Designing a minibinder against a Marinoscillum antitoxin

The target is the antitoxin component of a Marinoscillum toxin-antitoxin system.

Target sequence: MDDVIQAKVATIEKCLKRIQEEASHDWKNNFTHQDALLLNLERACQAAIDCALHIVRKKHLGLPKITREAFDLLNNAGIIDSPISENMKKMVGFRNLAVHDYATLNLDILEAILTRKLTVFSSFCKTVINLSL

Starting binder: MVKELIELFQANFLAYLLAEDDKEKRRAIRKLVGYARIAKRLIDELGGLSPEEFKKNASPKEFEQLKRIFETGEELFEEIFGKEEFKKYFNQ

A model of the two together, with the target as the first chain:
């Protein structure tokens, strides 16, 4: 196993555990839970980005010019499937949009991620953890 | 005005997030890119105001959100239309 992949997967898994714990509360009415959710989502996104960039470099898949291209390069190489690539690019968009001011964030976006998109992180981790570099 | 743009962008970002087919995704992206173009215009206009006049139109947090909207739209535009069309669309 590659040490960088292992570290990034561990980070993502830790963030997902914290997200699940915070989401189990009445988070819509609690700024502390909302902040924890947003922080851990941002961290999970960044760890996945860093992992993807590492794989792109180690396998010589190209030079992404913007962050989301890393997932396209992995998909084109057959390392991740299209659903993982598409949903990870959506998470990059969320990370770029997200701010520490939850008062301006539409909480429906956060709810949609929590209820429908978190599994992409687990799928990404399962796909990359045993990758030979 | 600024608040309304932020709300419209976020509603369409939700549609983008939840899109299950390419047609829905591209429709949402076209709207997001359109709002990002408006956000760029507002950023330029607000940047030309005195501090007193600025406060009448946007909070610092709203201004930061406009910049993030523009950046998000830039990336989505490039994904759909390619980098060479970008300058034409956003510099009008």
């Amino acid at each position: 196993m590659d040490d960088v992949i292992q570290a990034k997967v561990a980070t993502i898994e830790k963030c997902l555990k914290r997200i699940q714990e915070e989401a189990s509360h009445d988070w819509k009415n609690n700024f502390t839970h909302q902040d924890a959710l947003l922080l851990n989502l941002e961290r999970a996104c960044q760890a996945a980005i860093d992992c993807a960039l590492h794989i792109v470099r180690k396998k010589h898949l190209g030079l992404p010019k913007i962050t989301r291209e890393a997932f396209d390069l992995l998909n084109n190489a057959g390392i991740i499937d299209s659903p993982i690539s598409e949903n990870m690019k959506k998470m990059v968009g969320f990370r770029n949009l997200a701010v520490h001011d939850y008062a301006t964030l539409n909480l429906d976006i956060l709810e949609a991620i929590l209820t429908r998109k978190l599994t992409v992180f687990s799928s990404f981790c399962k796909t990359v953890i045993n990758l030979s570099l | 005005m600024v608040k309304e743009l932020i709300e419209l962008f976020q509603a369409n970002f939700l549609a983008y997030l939840l899109a299950e087919d390419d047609k829905e995704k591209r429709r949402a992206i076209r709207k997001l890119v359109g709002y990002a173009r408006i956000a760029k215009r507002l950023i330029d206009e607000l940047g030309g105001l005195s501090p007193e006049e600025f406060k009448k139109n946007a909070s610092p947090k709203e201004f930061e959100q406009l910049k993030r909207i523009f950046e998000t739209g830039e990336e989505l535009f490039e994904e759909i239309f390619g980098k060479e069309e970008f300058k034409k669309y956003f510099n009008q």

All structures here are modeled, and every effect on binding is a prediction drawn from them.

The first trial is L76->I, and predicted affinity falls relative to the starting binder. Both side chains, in binder helix 4, only graze the target's R68. Binder E79 now lies near the target's like-charged D72, but the contacts offer no clear explanation. The leucine stays.

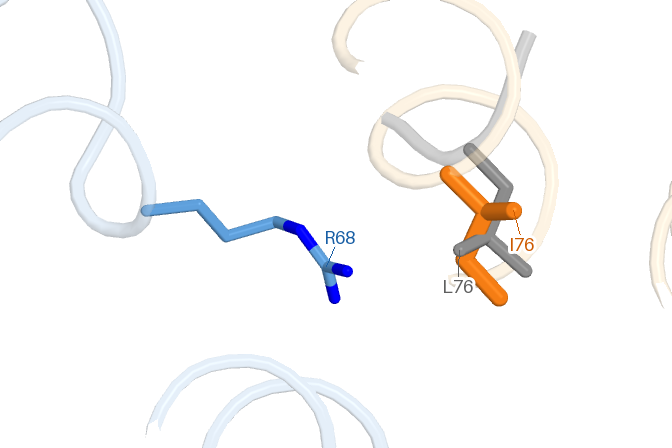
L76->I beside target R68, with the old side chain gray, the new one orange and target residues blue. The close-ups each come from a single predicted structure, whose polar contacts are dashed; the description keeps to bonds found in a majority of the models.

The F13->H + L17->F + R68->Q mutant looks like a large step backward, with no reliable modeled pose. In binder helix 1, F13 ordinarily rests against the target's G93, F94, L97 and I109, and L17 against its I113. A polar histidine may suit that hydrophobic surface poorly, though the three substitutions cannot be judged separately.

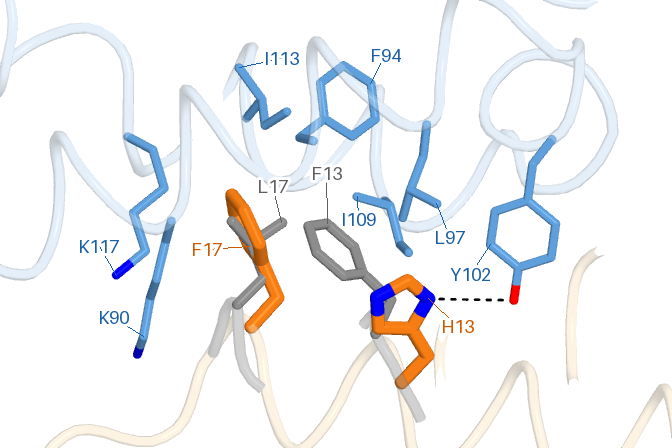
L17->F and F13->H near target K90, F94, L97, I109 and I113.

Introducing F13->I + I69->V + L76->Q gives much looser predicted binding, and again no dependable pose. Binder I69 and L76 had only marginal contacts, so the lost ring at position 13 is the natural suspect. Isoleucine is hydrophobic, but may be the wrong shape to lie over the target's G93.

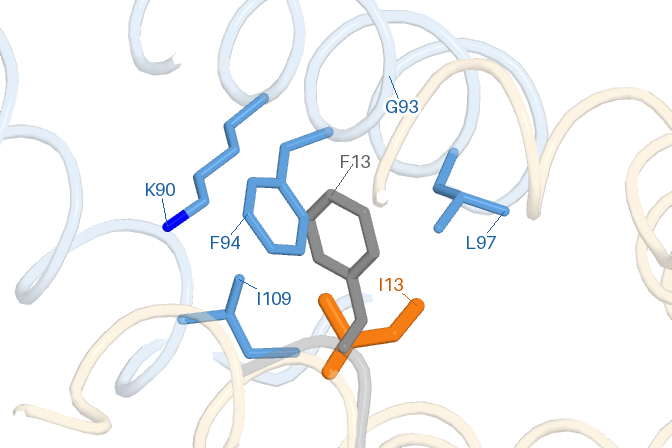
F13->I near target G93, F94, L97 and I109.

The Q65->M variant shows better predicted binding. The glutamine, in binder helix 4, merely brushed the target's V99 and T104, whereas methionine settles against L97 and T104. Its flexible, nonpolar chain probably extends the hydrophobic contact that binder F9 and F13 make around target L97. This becomes the best design so far.

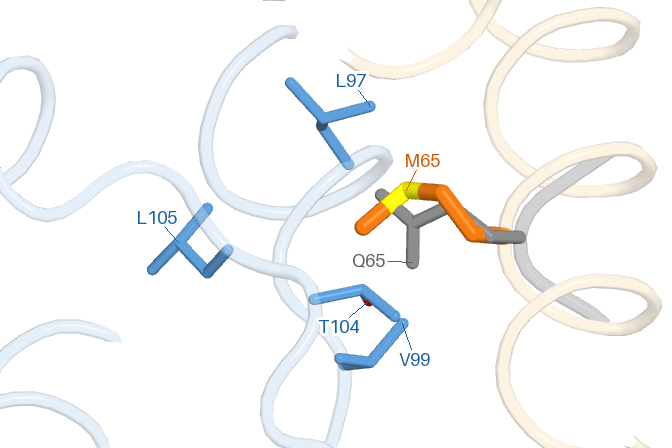
Q65->M among target L97, V99, T104 and L105.

For L32->M + F54->Q + T72->V + L76->E, predicted affinity stays about level. Binder V72 meets the target's N96 and L97 more fully than threonine did, and E76 forms a salt bridge with target R68. However, binder Y16 and A19 lose hydrogen bonds to the target's R68 and K90, so gains and losses may cancel. Positions 32 and 54 make no lasting target contact. None of the substitutions is kept.

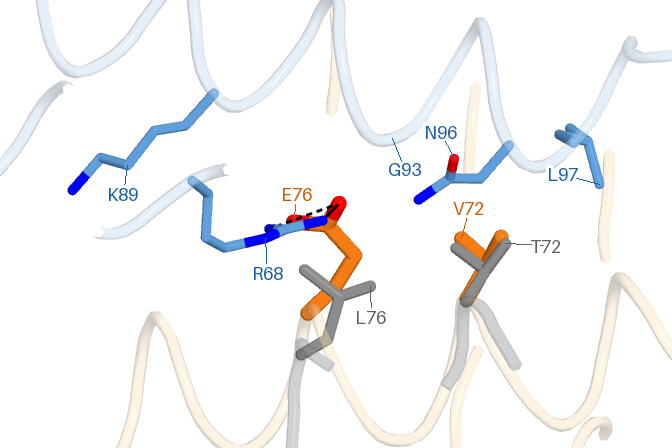
T72->V and L76->E near target R68, N96 and L97.

The Q10->R + L17->E + E62->D + E79->F mutant is predicted to be a major setback and has no credible pose. Binder Q10 had hydrogen-bonded to the backbone of the target's T104 and N106, and E79 had paired with its R68 and K89. Both are replaced, while a charge arrives where L17 met the target's I113. Any of these could be costly.

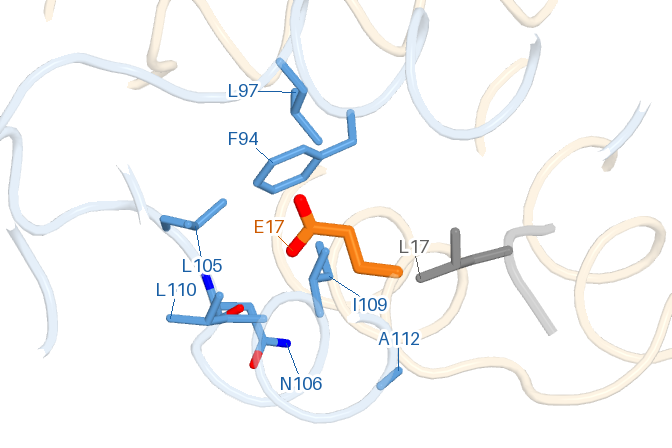
L17->E, with the variant laid onto the earlier design's pose, near target F94, I109, L110 and A112.

With F13->L + E20->A + E64->R + E79->Q, modeled binding is far looser and the binder finds no reliable position. Leucine offers less surface than the phenylalanine ring, and neutralizing binder E20 and E79 removes the acids that paired with the target's R116, R68 and K89. Packing and charge complementarity may both suffer.

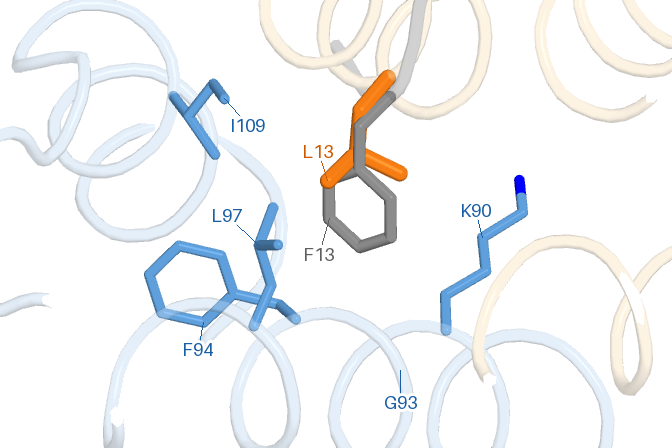
F13->L near target G93, F94, L97 and I109.

The Q10->E + E62->D + T72->I + E79->D variant shows much poorer predicted binding. Binder E10 still touches the target's N106 and I109 but loses the hydrogen bonds to the backbone of T104 and N106, plausibly because a carboxylate cannot donate them as an amide can. Binder I72 lies against target N96 and L97, and D79 keeps both salt bridges, so suspicion falls mainly on position 10.

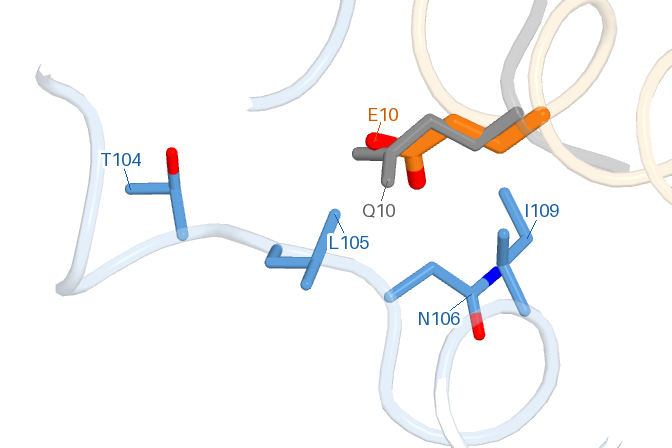
Q10->E beside target T104, L105, N106 and I109.

For I6->L + Y16->G + K25->R, computed affinity drops sharply, and no trustworthy pose emerges. Binder Y16 had lain against the target's K90 and hydrogen-bonded to its R68. Glycine removes that side chain and may also loosen helix 1, making it a likelier cause than the two conservative substitutions.

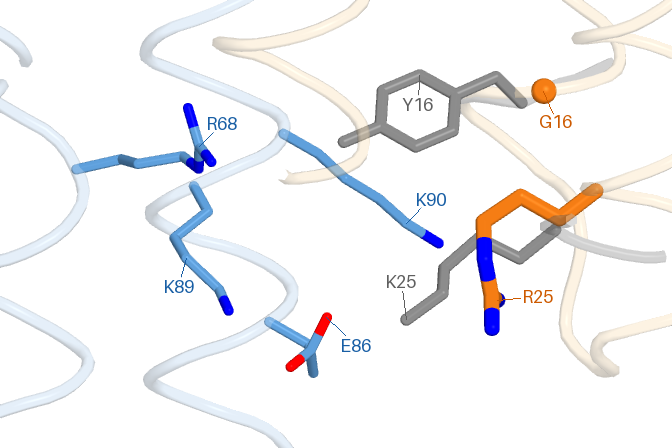
Y16->G and K25->R near target R68, E86, K89 and K90.

The F13->Y + L17->W + E62->D + E64->Y mutant looks far weaker in the model. New hydrogen bonds run from binder Y13 to the backbone of target K90, from W17 to N87, and from D62 to Y102. Yet the binder shifts, position 13 leaves the target's I109, and binder Q10 loses both N106 and I109. The larger rings seem to gain contacts at the expense of the original fit. The best design so far remains the Q65->M variant.

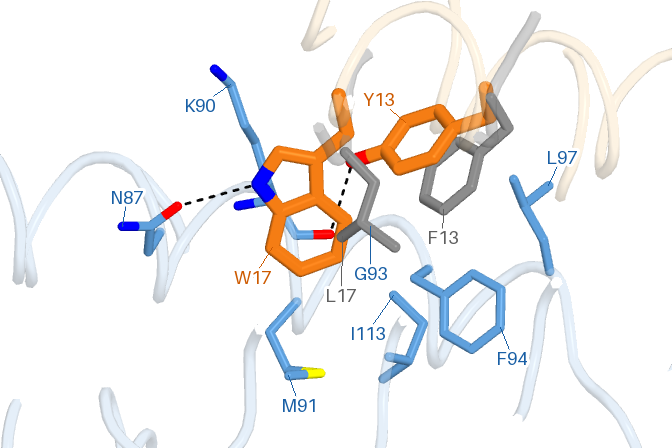
L17->W and F13->Y near target N87, K90, M91, F94 and I113.

Introducing E64->R + R68->N + E75->Q, all in binder helix 4, gives tighter predicted binding. Position 64, previously without a stable contact, forms a salt bridge with the target's D101. Binder R68 had simply leaned on target N96, while the shorter asparagine hydrogen-bonds to the backbone of L97 and V99. Binder Q75 keeps the glutamate's contacts with target I66 and N96. The new polar pairings plausibly share the credit, and all three substitutions are carried forward.

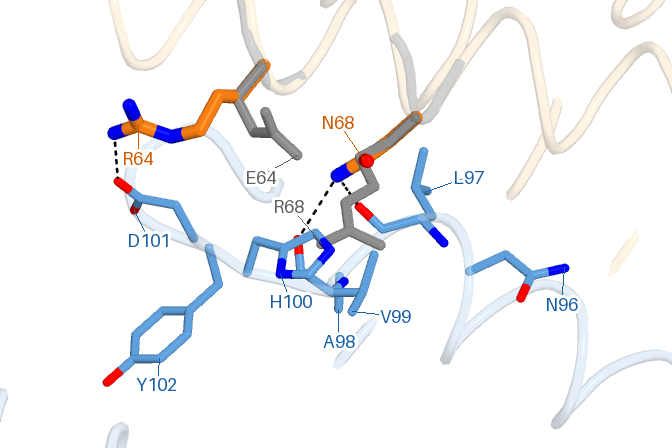
R68->N and E64->R along the target stretch from N96 to Y102.

The F9->Y + F13->Y + Q75->A + L76->I variant shows far poorer predicted binding, with no convincing pose. Two hydroxyls are added to binder rings that sit against the target's L97, where burying polar groups may be expensive. Alanine also lacks the side chain that hydrogen-bonded to target N96, and L76->I was already unfavorable alone.

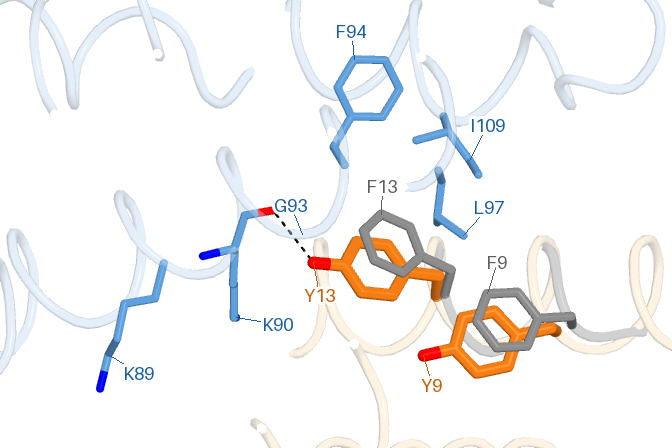
F13->Y and F9->Y near target G93, F94, L97 and I109.

For F9->Y + N68->Q + Q75->M, predicted affinity falls steeply. Binder Y9 still contacts the target's L97. The longer Q68, however, reaches target H100 and gives up the backbone hydrogen bonds to L97 and V99, while M75 loses the bond to N96. This suggests that side-chain length and polarity both matter along helix 4.

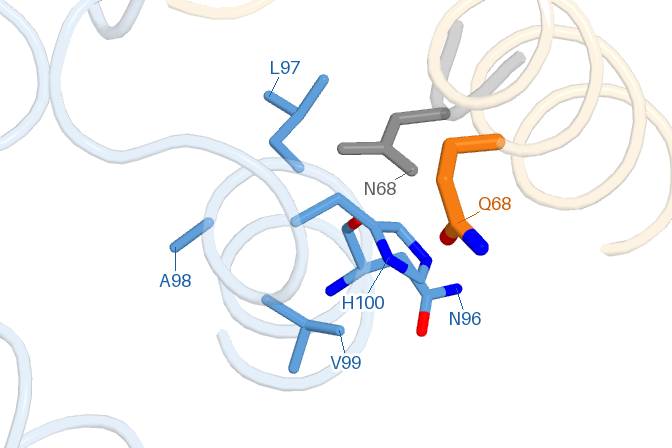
N68->Q near target N96, L97, V99 and H100.

The E79->R mutant looks like a step backward in predicted binding. The binder's glutamate had formed salt bridges with the target's R68 and K89, despite the nearby acids D72 and E86. Arginine loses both bridges, and binder Y16 loses its hydrogen bond to target R68. This single substitution suggests that the site prefers a negative partner, and the glutamate is retained.

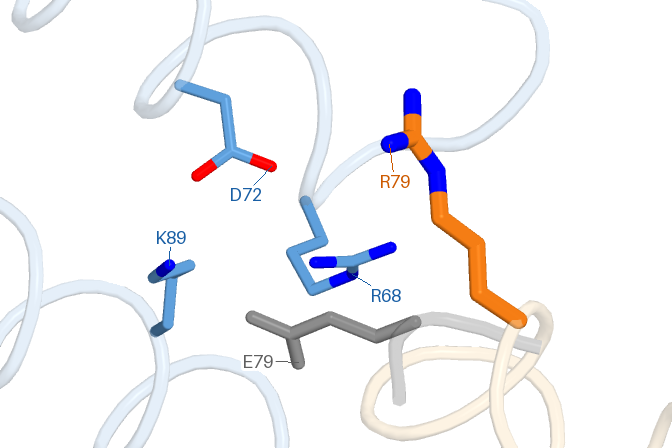
E79->R near target R68, D72 and K89.

With L17->W + K25->E + L76->V, binding is expected to be much looser. Reversing the charge at binder position 25 removes its salt bridge with the target's E86. Binder W17 again reaches target N87 and M91, but the backbone hydrogen bonds from position 17 to K90 and K117 disappear, as do those from binder Q10 to T104 and N106. The bulky ring may be displacing helix 1.

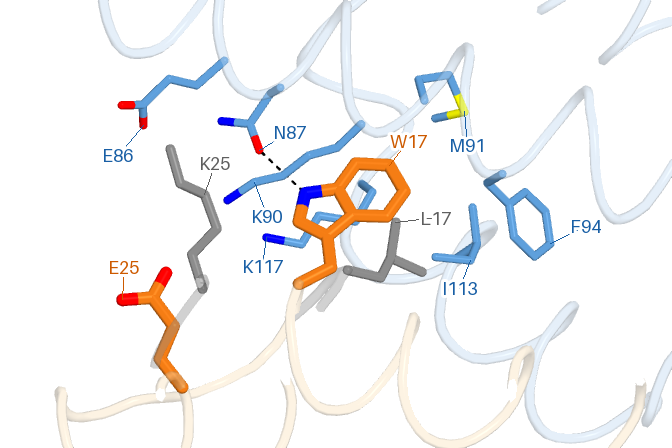
L17->W and K25->E near target E86, N87, K90, M91 and K117.

The A19->S + K61->A + E79->D + F86->Q variant shows better predicted binding. Binder S19, in the loop after helix 1, adds a side-chain hydrogen bond to the target's K90. The shorter D79 keeps the bridge to target R68 and gives up K89, but no longer sits close to the acidic D72 and E86. Binder A61 has less contact with target D101 and A103, and Q86 has no lasting contact. The added bond and reduced repulsion may both help, though neither is tested alone. All four substitutions are kept.

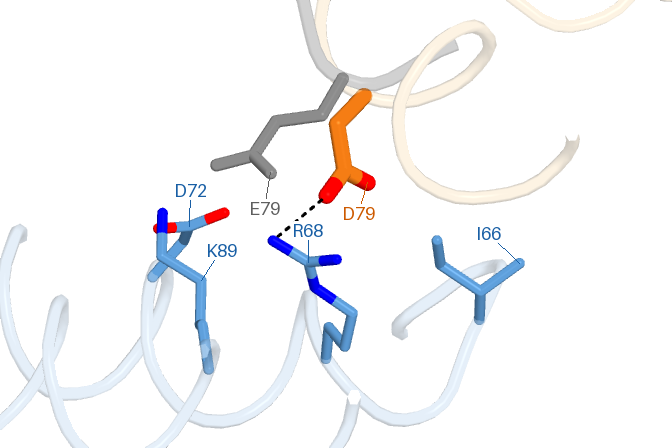
E79->D near target I66, R68, D72 and K89.

The best design overall therefore combines A19->S + K61->A + E64->R + Q65->M + R68->N + E75->Q + E79->D + F86->Q. It has a confidently modeled interface and is predicted to bind far better than the starting binder.

Final binder: MVKELIELFQANFLAYLLSEDDKEKRRAIRKLVGYARIAKRLIDELGGLSPEEFKKNASPAEFRMLKNIFETGEQLFEDIFGKEEQKKYFNQ

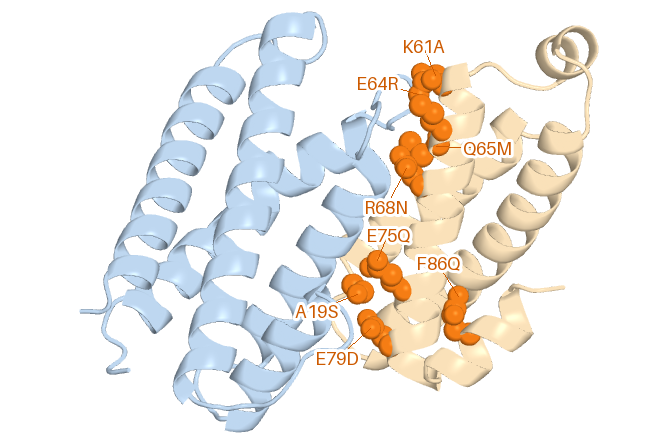
The final complex, with the target pale blue, the binder pale orange and side chains that differ from the start as orange spheres.

The predictions favor a hydrophobic center supplied by binder F9, F13, L14, L17 and L18, covering the target's G93, F94, L97, I109, A112 and I113, with Y16 against target K90. Methionine at binder position 65 extends this surface and is the one gain traced to a single substitution.

Around that center, they favor polar side chains of suitable reach: binder Q10 and N68 for the target's backbone at T104, N106, L97 and V99, Q75 for its N96, and S19 for its K90. Charges are best matched, with binder K25 facing target E86, R64 facing D101, and an acid at 79 facing R68.

They disfavor arginine at binder position 79 and isoleucine at 76. Variants that replace Q10, F13, Y16 or L17 all fare much worse, although each carries other substitutions too. Bulky additions to helix 1 deserve particular caution, since their new contacts can come at the cost of existing hydrogen bonds to the target's backbone.